Fitting a nanobody to a sheet of mixed chemistry

A beta-sheet surface that mixes aromatic and aliphatic side chains with serines and acids poses a double problem. A binder has to cover the nonpolar groups while leaving the polar ones either in water or with new hydrogen-bond partners. The target here, a secretion protein from Chryseobacterium, presents such a site across its strands and adjoining loops.

Target sequence: MKKILTLLGLAAFSLGYSQGGTLILNNYSQYDFKGFIIANNFAGGCYPYISSNNPDMVTVPANSHIGNGNALIYTNYRDQYTSSLYPMTEWHVSTSSAPGIPRLWNHPAVMPGGVLSNNTKWATTKFVMYYPGTTTLAPDNFNGAITLAGNSTCYSASDSMMSSTGNNSAEIFTLSSGGTTYTYIQLY

Starting nanobody (VHH) sequence: EVQLVESGGGLVQPGGSLTLSCAASGSVAGILIMAWYRQAPGKKRELVAEIQVTGSTDYMDSVKGRFTISRDNAKNSVYLQMNSLRAEDTAVYYCAAMQHPPRRRKEEHWGQGTLVTVSS

Structure prediction before any mutation:
């Protein structure tokens, strides 16, 4: 009679906790944000690497924040709101240094519990700022890249920046409560 | 310049209920956590409950199942529904806010407190 070794298969399958979490972008500034939204694996050689792809850069208008219901909020790799204020239908996914591929927001790998969702954290934005409703750049070099402090080996940027006059700034950080971690991008 | 104003304290019998309210005003951008603390006479101030701007909550063990924290982000307000009150819940209750302001230095803001007395 065969003995079935069931314990090994079940243990490996049940240990996947979601790491994707929720990204919140608050634009408190008087300028329109336009930028890439990027996630990666901080520990696994910086892969998987996932960036926004449709649109490649998302626009968050001036004074769009959680206090007025206009913040960008992504849970895992999808817009959380039914009205879809900042829709993201496609992500560009790289699992190595080889060229990446596009994945729809509902692909099993990026959905909650998927292998990409489980192995990536919100990490980086690369952005420009514009006068509201225009393509005219905000003054004082209010643009750049910011990455979470824990991701500095994977992306060469600070977790904050200021415009050349110091009148505007951006930062990225995490806050945790009740075992849940939220990633904030704040434009000022 | 953030101002926190509490209300809703008072005298209540054991087993009763109260709702505390706190409104933030002034330069409120970047207030991401609001909380209730309490301090009984002769004791250290202790965290009762906190709530992130997302609605995520955390409670001290002795109030779990009896107290509920909530917030209204549009009004910059936080609430504490206190049910099944006990004499040991008697304290001055303080509203607190953690702010990530434009210059990146975290700031803590405190209200002046509202007294809750649970007594027969």
């Amino acid at each position: 009679m065969k003995k079935i070794l069931t314990l090994l298969g079940l243990a490996a399958f049940s240990l996947g906790y979601s790491q994707g979490g929720t990204l919140i972008l608050n634009n408190y500034s008087q300028y329109d944000f336009k930028g890439f939204i990027i996630a990666n694996n901080f520990a696994g050689g910086c892969y998987p690497y996932i960036s926004s792809n449709n649109p490649d850069m998302v626009t968050v208008p001036a004074n769009s924040h959680i206090g007025n219901g206009n913040a960008l909020i992504y849970t895992n790799y999808r817009d959380q709101y039914t009205s879809s204020l900042y829709p993201m239908t496609e992500w560009h996914v790289s699992t190595s240094s080889a060229p990446g591929i596009p994945r729809l927001w509902n692909h099993p790998a990026v959905m909650p519990g998927g292998v990409l969702s489980n192995n990536t954290k919100w990490a980086t934005t690369k952005f420009v700022m514009y006068y509201p409703g225009t393509t005219t750049l905000a003054p004082d070099n209010f643009n750049g890249a910011i990455t979470l402090a824990g991701n500095s080996t994977c992306y060469s940027a600070s977790d904050s920046m200021m415009s050349s006059t110091g009148n505007n700034s951006a930062e990225i950080f995490t806050l945790s409560s009740g075992g849940t971690t939220y990633t904030y991008i704040q434009l000022y | 310049e953030v101002q926190l104003v509490e209300s809703g304290g008072g005298l209540v019998q054991p087993g009763g209920s109260l709702t505390l309210s706190c409104a933030a005003s002034g330069s409120v951008a970047g207030i991401l956590i609001m909380a209730w603390y309490r301090q009984a006479p002769g004791k250290k101030r202790e965290l009762v409950a906190e709530i992130q701007v997302t609605g995520s909550t955390d409670y001290m063990d002795s109030v779990k199942g009896r107290f509920t924290i909530s917030r209204d982000n549009a009004k910059n307000s936080v609430y504490l529904q206190m049910n099944s009150l006990r004499a040991e819940d008697t304290a001055v209750y303080y509203c607190a806010a953690m702010q990530h302001p434009p210059r990146r230095r975290k700031e803590e803001h405190w209200g002046q407190g509202t007294l809750v007395t649970v007594s027969s």

All structures and binding outcomes here are predicted, not measured. Residues are numbered sequentially along each chain, without an antibody numbering scheme. Each mutation is made in the nanobody and judged against the parent, meaning the best design so far.

1. How would Gly30Met change the predicted interaction with the target? It would weaken it. In the parent, this CDR1 glycine lies at the fringe of target Tyr28, Gln186 and Tyr188. With methionine the nanobody cannot be placed reliably, so its new contacts are unknown. There may be too little room for a long side chain, and glycine stays.

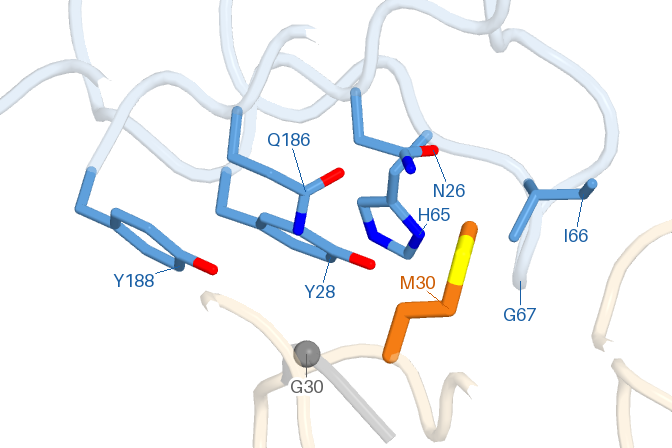
Gly30Met is laid onto the parent's pose, with the old residue gray, the new one orange and target residues, including Tyr28, Gln186 and Tyr188, blue. Only one of the repeated predictions is pictured each time, with dashes for its possible hydrogen bonds; a bond that most other predictions lack is treated as absent in the text.

2. Is the Leu32Phe variant predicted to bind more strongly? No, it appears to bind more weakly. Leu32 in CDR1 rests against a hydrophobic patch formed by target Phe173, Leu175 and Tyr184. Phenylalanine is also nonpolar, yet gives no dependable binding arrangement, which suggests that size and shape matter here.

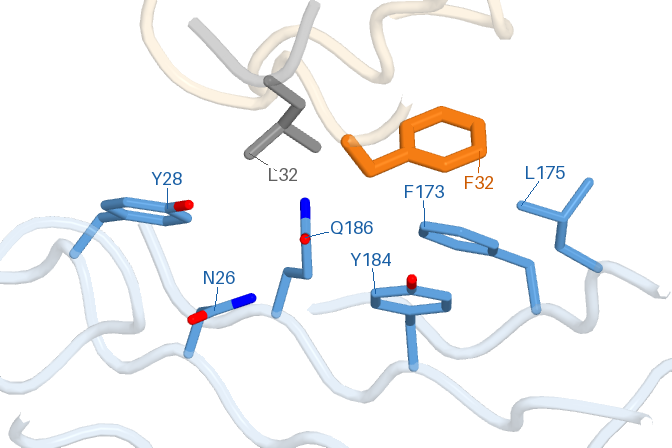
Leu32Phe is shown with target Phe173, Leu175 and Tyr184.

3. What binding outcome is expected for Gly30Pro? Binding is likely impaired relative to the parent. Glycine's glancing contacts with target Tyr28, Gln186 and Tyr188 give way to an uncertain pose. Since both methionine and proline fare worse, the loop may need glycine's small size or its backbone freedom.

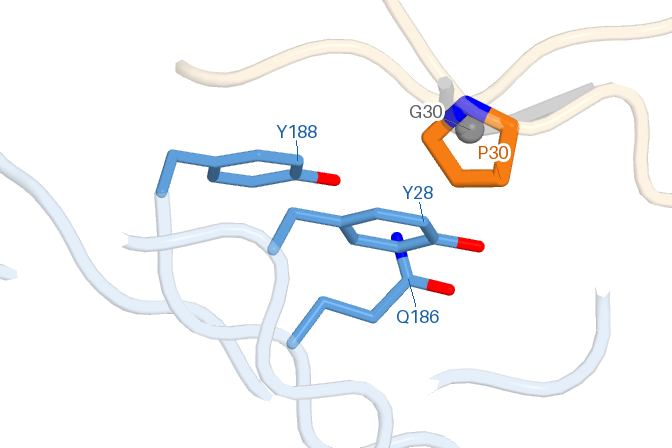
Gly30Pro is shown with target Tyr28, Gln186 and Tyr188.

4. Is predicted binding impaired by Thr57Ala? Not at all; it is enhanced. Thr57 in CDR2 only grazes target Ser177 and Gly178, and alanine keeps just a faint contact with Ser177. These contacts do not explain the gain. Ala57 is carried forward in the new parent.

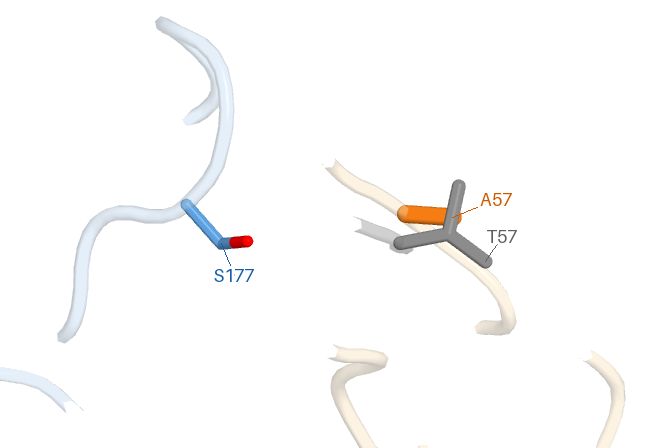
Thr57Ala appears beside target Ser177.

5. Does Ala35Val enhance modelled binding? No, it reduces it, and alanine stays. Neither residue makes a lasting target contact from this position at the end of CDR1. The branched valine might disturb the nanobody's own packing, but the interface offers no explanation.

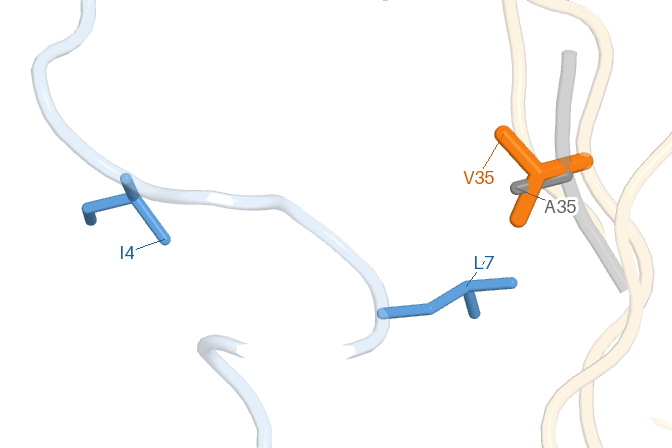
Ala35Val is drawn with target Ile4 and Leu7.

6. Is Leu32Tyr worth synthesizing for tighter binding? No, it is predicted to bind far worse. Leucine's fit against target Phe173, Leu175 and Tyr184 is replaced by a complex too uncertain to interpret. Both aromatic substitutions lose ground, so a ring is probably too bulky here, and burying tyrosine's hydroxyl may add to the cost.

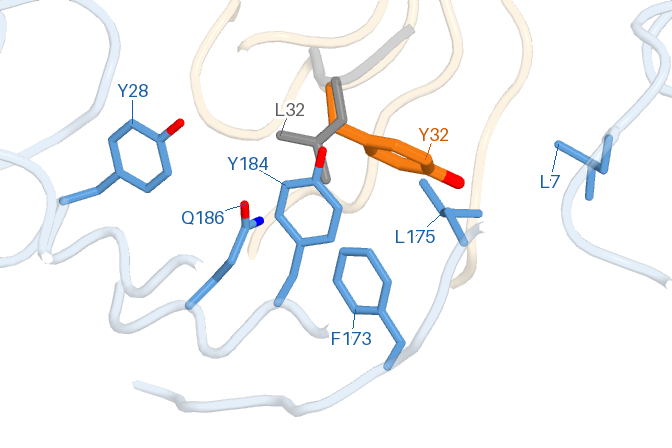
Leu32Tyr is shown with target Tyr28, Phe173, Leu175 and Tyr184.

7. How would Ala29Phe change the computed interaction? It would weaken it greatly. Ala29 in CDR1 sits against Tyr28 in a target loop. Two aromatic rings can stack, but this variant settles into no trustworthy pose, suggesting that the space suits a methyl group better. The parent keeps alanine.

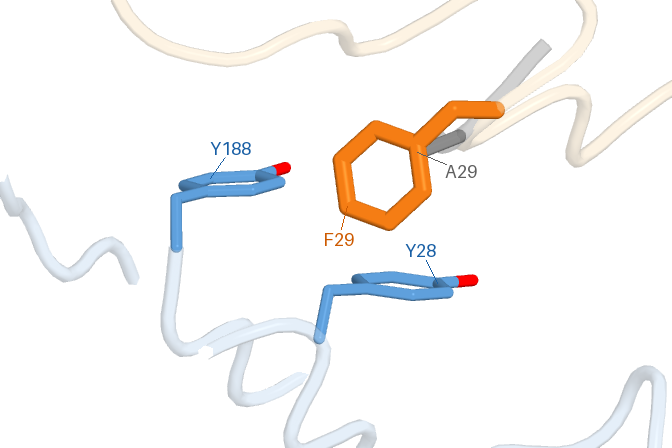
Ala29Phe appears with target Tyr28 and Tyr188.

8. Is the Ser56Thr variant predicted to bind more strongly? No, it appears comparable. In this parent, Ser56 in CDR2 lies against target Thr180 and Tyr182. Threonine loses the Thr180 contact but stays against Tyr182 and hydrogen-bonds to it. The exchange seems roughly even, and serine is retained.

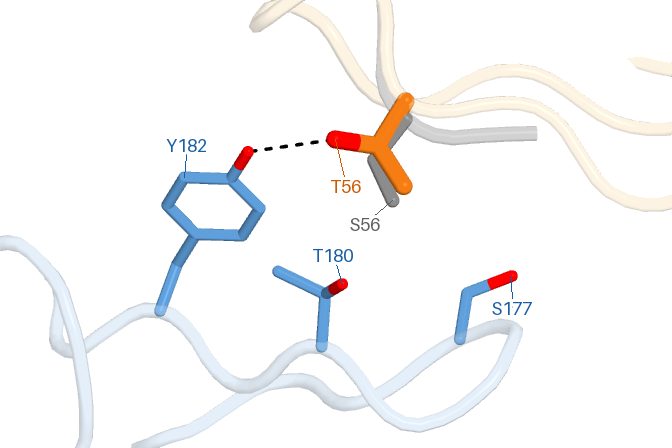
Ser56Thr is shown with target Ser177, Thr180 and Tyr182.

9. What is the expected outcome of Arg104Asn? Binding is likely comparable to the parent's. Arg104 in CDR3 forms a salt bridge with target Asp159 and leans on Ser160 and Glu171, whereas asparagine merely brushes Glu171. The pose shifts, and the backbone of nanobody Gly30 gains a hydrogen bond to target Tyr28, while nanobody Arg103 meets target Gly166 and bonds to its backbone. These gains may offset the lost salt bridge. Arg104 stays.

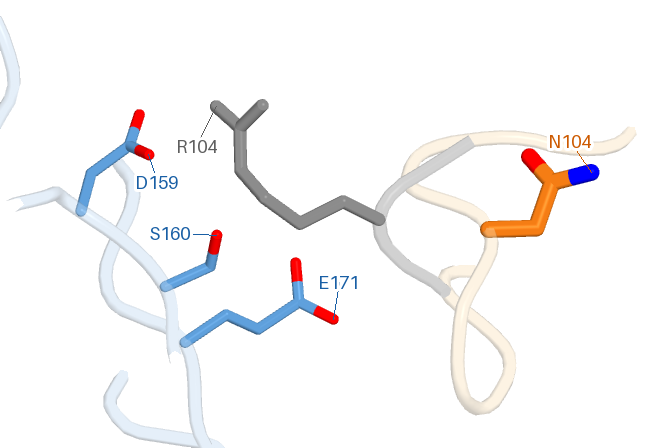
Arg104Asn is shown with target Asp159, Ser160 and Glu171.

10. Is predicted binding impaired by Thr54Ser? Yes, severely. Thr54 in CDR2 both nestles against target Tyr182 and hydrogen-bonds to it, while the serine variant has no well-defined placement. Serine keeps the hydroxyl but lacks the methyl group, so nonpolar bulk is probably what is missed.

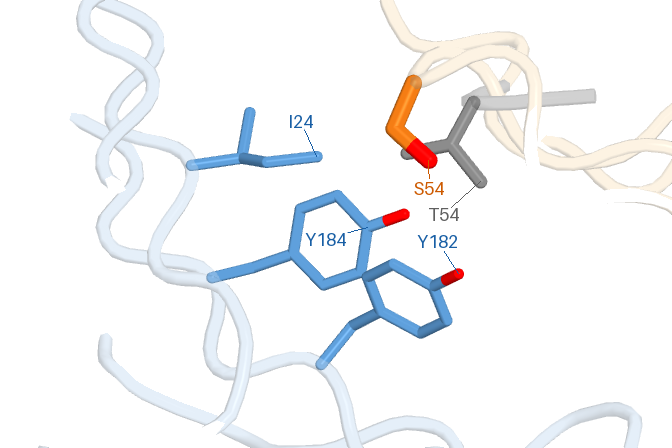
Thr54Ser appears with target Ile24, Tyr182 and Tyr184.

11. Does Pro101Leu enhance modelled binding? Yes, and it becomes the parent. At this CDR3 position, proline and leucine alike only skim target Glu171 and Tyr188. Elsewhere, the backbone of nanobody Gly30 gains a hydrogen bond to target Tyr28, and nanobody Thr54 reaches target Ile24 while losing its hydrogen bond to Tyr182. The benefit may therefore be indirect, arising from how the loops settle.

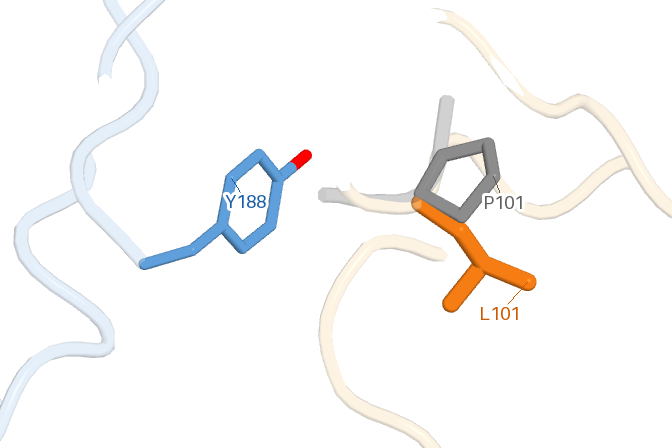
Pro101Leu is shown with target Tyr188.

12. Is Leu101Val worth making for tighter binding? No, it is expected to bind worse, so leucine stays. Valine has the same marginal contact with target Glu171 and Tyr188, but nanobody Thr54 no longer reaches target Ile24. This again suggests an indirect effect, one that the shorter, beta-branched side chain does not reproduce.

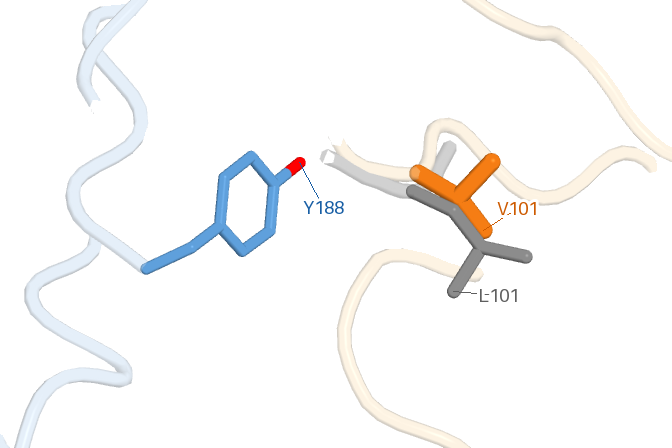
Leu101Val is shown with target Tyr188.

13. How would His100Tyr change the predicted interaction? It likely would not change its strength. Either ring in CDR3 lies against target Phe173 and Leu175, and the residue's backbone hydrogen bond to target Tyr188 persists. The backbones of nanobody Arg103 and Arg104 gain hydrogen bonds to target Glu171 without evident benefit. Histidine is retained.

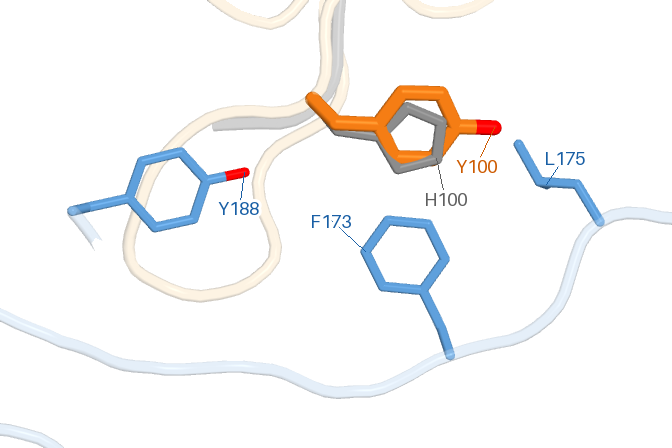
His100Tyr appears with target Phe173, Leu175 and Tyr188.

14. Is the Ser56Tyr variant predicted to bind more strongly? No, it appears weaker. In the current parent, Ser56 hydrogen-bonds to the backbone and side chain of target Ser177 and touches Tyr182. Tyrosine spreads over target Ser177, Thr180 and Tyr182, bonding instead to Thr180 and the Gly178 backbone. Nanobody Glu50 and Thr54 also gain hydrogen bonds, to target Ser177 and Tyr182 respectively. These additions apparently fail to replace serine's close fit, and serine stays.

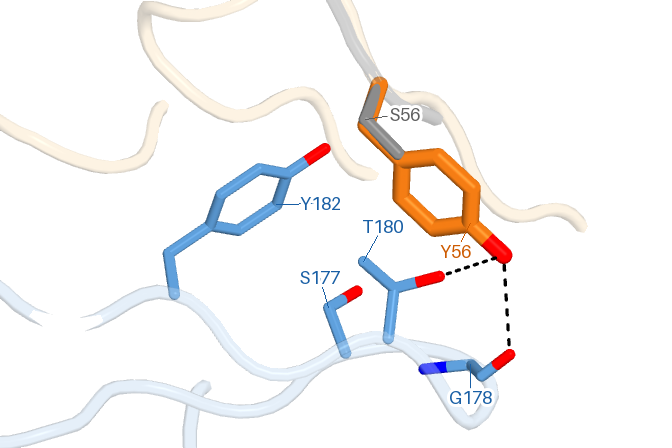
Ser56Tyr is shown with target Ser177, Gly178, Thr180 and Tyr182, with the parent laid onto the variant's pose.

15. What binding outcome is expected for Gln52His? It is likely comparable, and glutamine stays. Both residues in CDR2 contact target Ser177 and Tyr182 and hydrogen-bond to Tyr184, and histidine also presses against Tyr184. Nanobody Thr54 gains a hydrogen bond to target Tyr182, as does the nanobody Arg104 backbone to target Glu171. However, nanobody Ile33, Thr54 and Ser56 lose their packing with target Leu175, Ile24 and Tyr182 respectively. The gains and losses plausibly cancel.

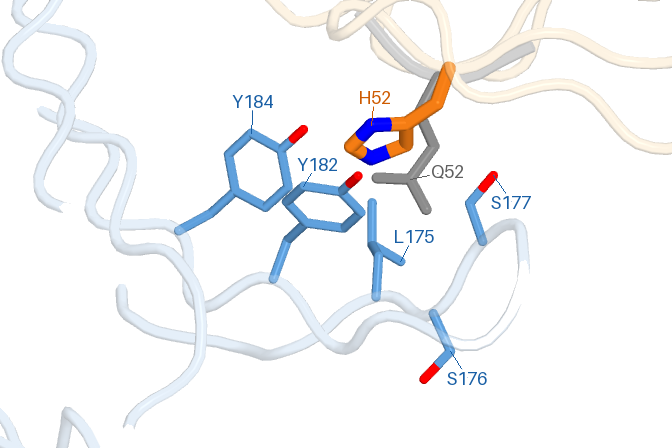
Gln52His is shown with target Leu175, Ser177, Tyr182 and Tyr184.

16. Is predicted binding impaired by Thr54Leu? Not at all; it is greatly enhanced, and the mutation is kept. Threonine contacts target Ile24 and Tyr182, and leucine holds both while extending to Ile73. Nanobody Gln52 trades packing against target Ser177 for hydrogen bonds to that serine and the Leu175 backbone, and the backbone of nanobody Arg103 bonds to target Glu171. The order of leucine over threonine over serine suggests that this patch rewards nonpolar coverage more than a hydroxyl.

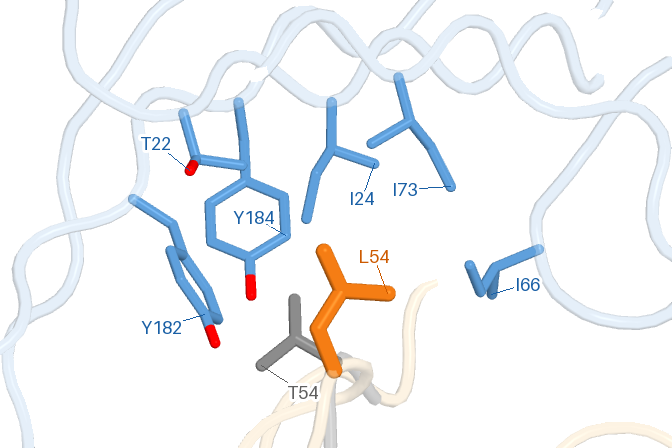
Thr54Leu appears with target Ile24, Ile66, Ile73 and Tyr182.

The best design overall carries Thr54Leu + Thr57Ala + Pro101Leu. It is predicted to bind far better than the starting nanobody, and its interface is modelled with confidence.

Final sequence: EVQLVESGGGLVQPGGSLTLSCAASGSVAGILIMAWYRQAPGKKRELVAEIQVLGSADYMDSVKGRFTISRDNAKNSVYLQMNSLRAEDTAVYYCAAMQHLPRRRKEEHWGQGTLVTVSS

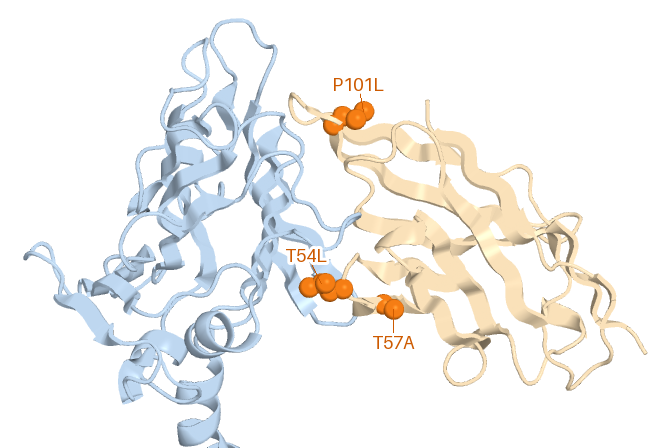
The whole final complex shows the target in pale blue and the nanobody in pale orange, with side chains that differ from the start as orange spheres.

For this target, the predictions favor aliphatic side chains over the hydrophobic part of the site. Nanobody Leu54 covers target Ile24, Ile73 and Tyr182, with nanobody Val53 alongside on target Ile66 and Tyr184. Nanobody Leu32 covers target Phe173, Leu175 and Tyr184, supported by its neighbor Ile33 and by a ring at nanobody position 100, either histidine or tyrosine.

Around that core, they favor hydrogen-bonding residues: glutamine or histidine at nanobody position 52 and serine or threonine at 56, facing target Ser177, Tyr182 and Tyr184. Nanobody Arg104 pairs with target Asp159, although asparagine does about as well in a shifted pose. Small residues are preferred at nanobody positions 29 and 30, beside target Tyr28. The nanobody's Ala35, Ala57 and Leu101 are favored despite little or no direct contact.

In the nanobody, the predictions argue against aromatic rings at 29, 32 and 56, methionine or proline at 30, valine at 35 or 101, and serine at 54. Added bulk pays most at position 54, where leucine can reach more of the target's nonpolar surface.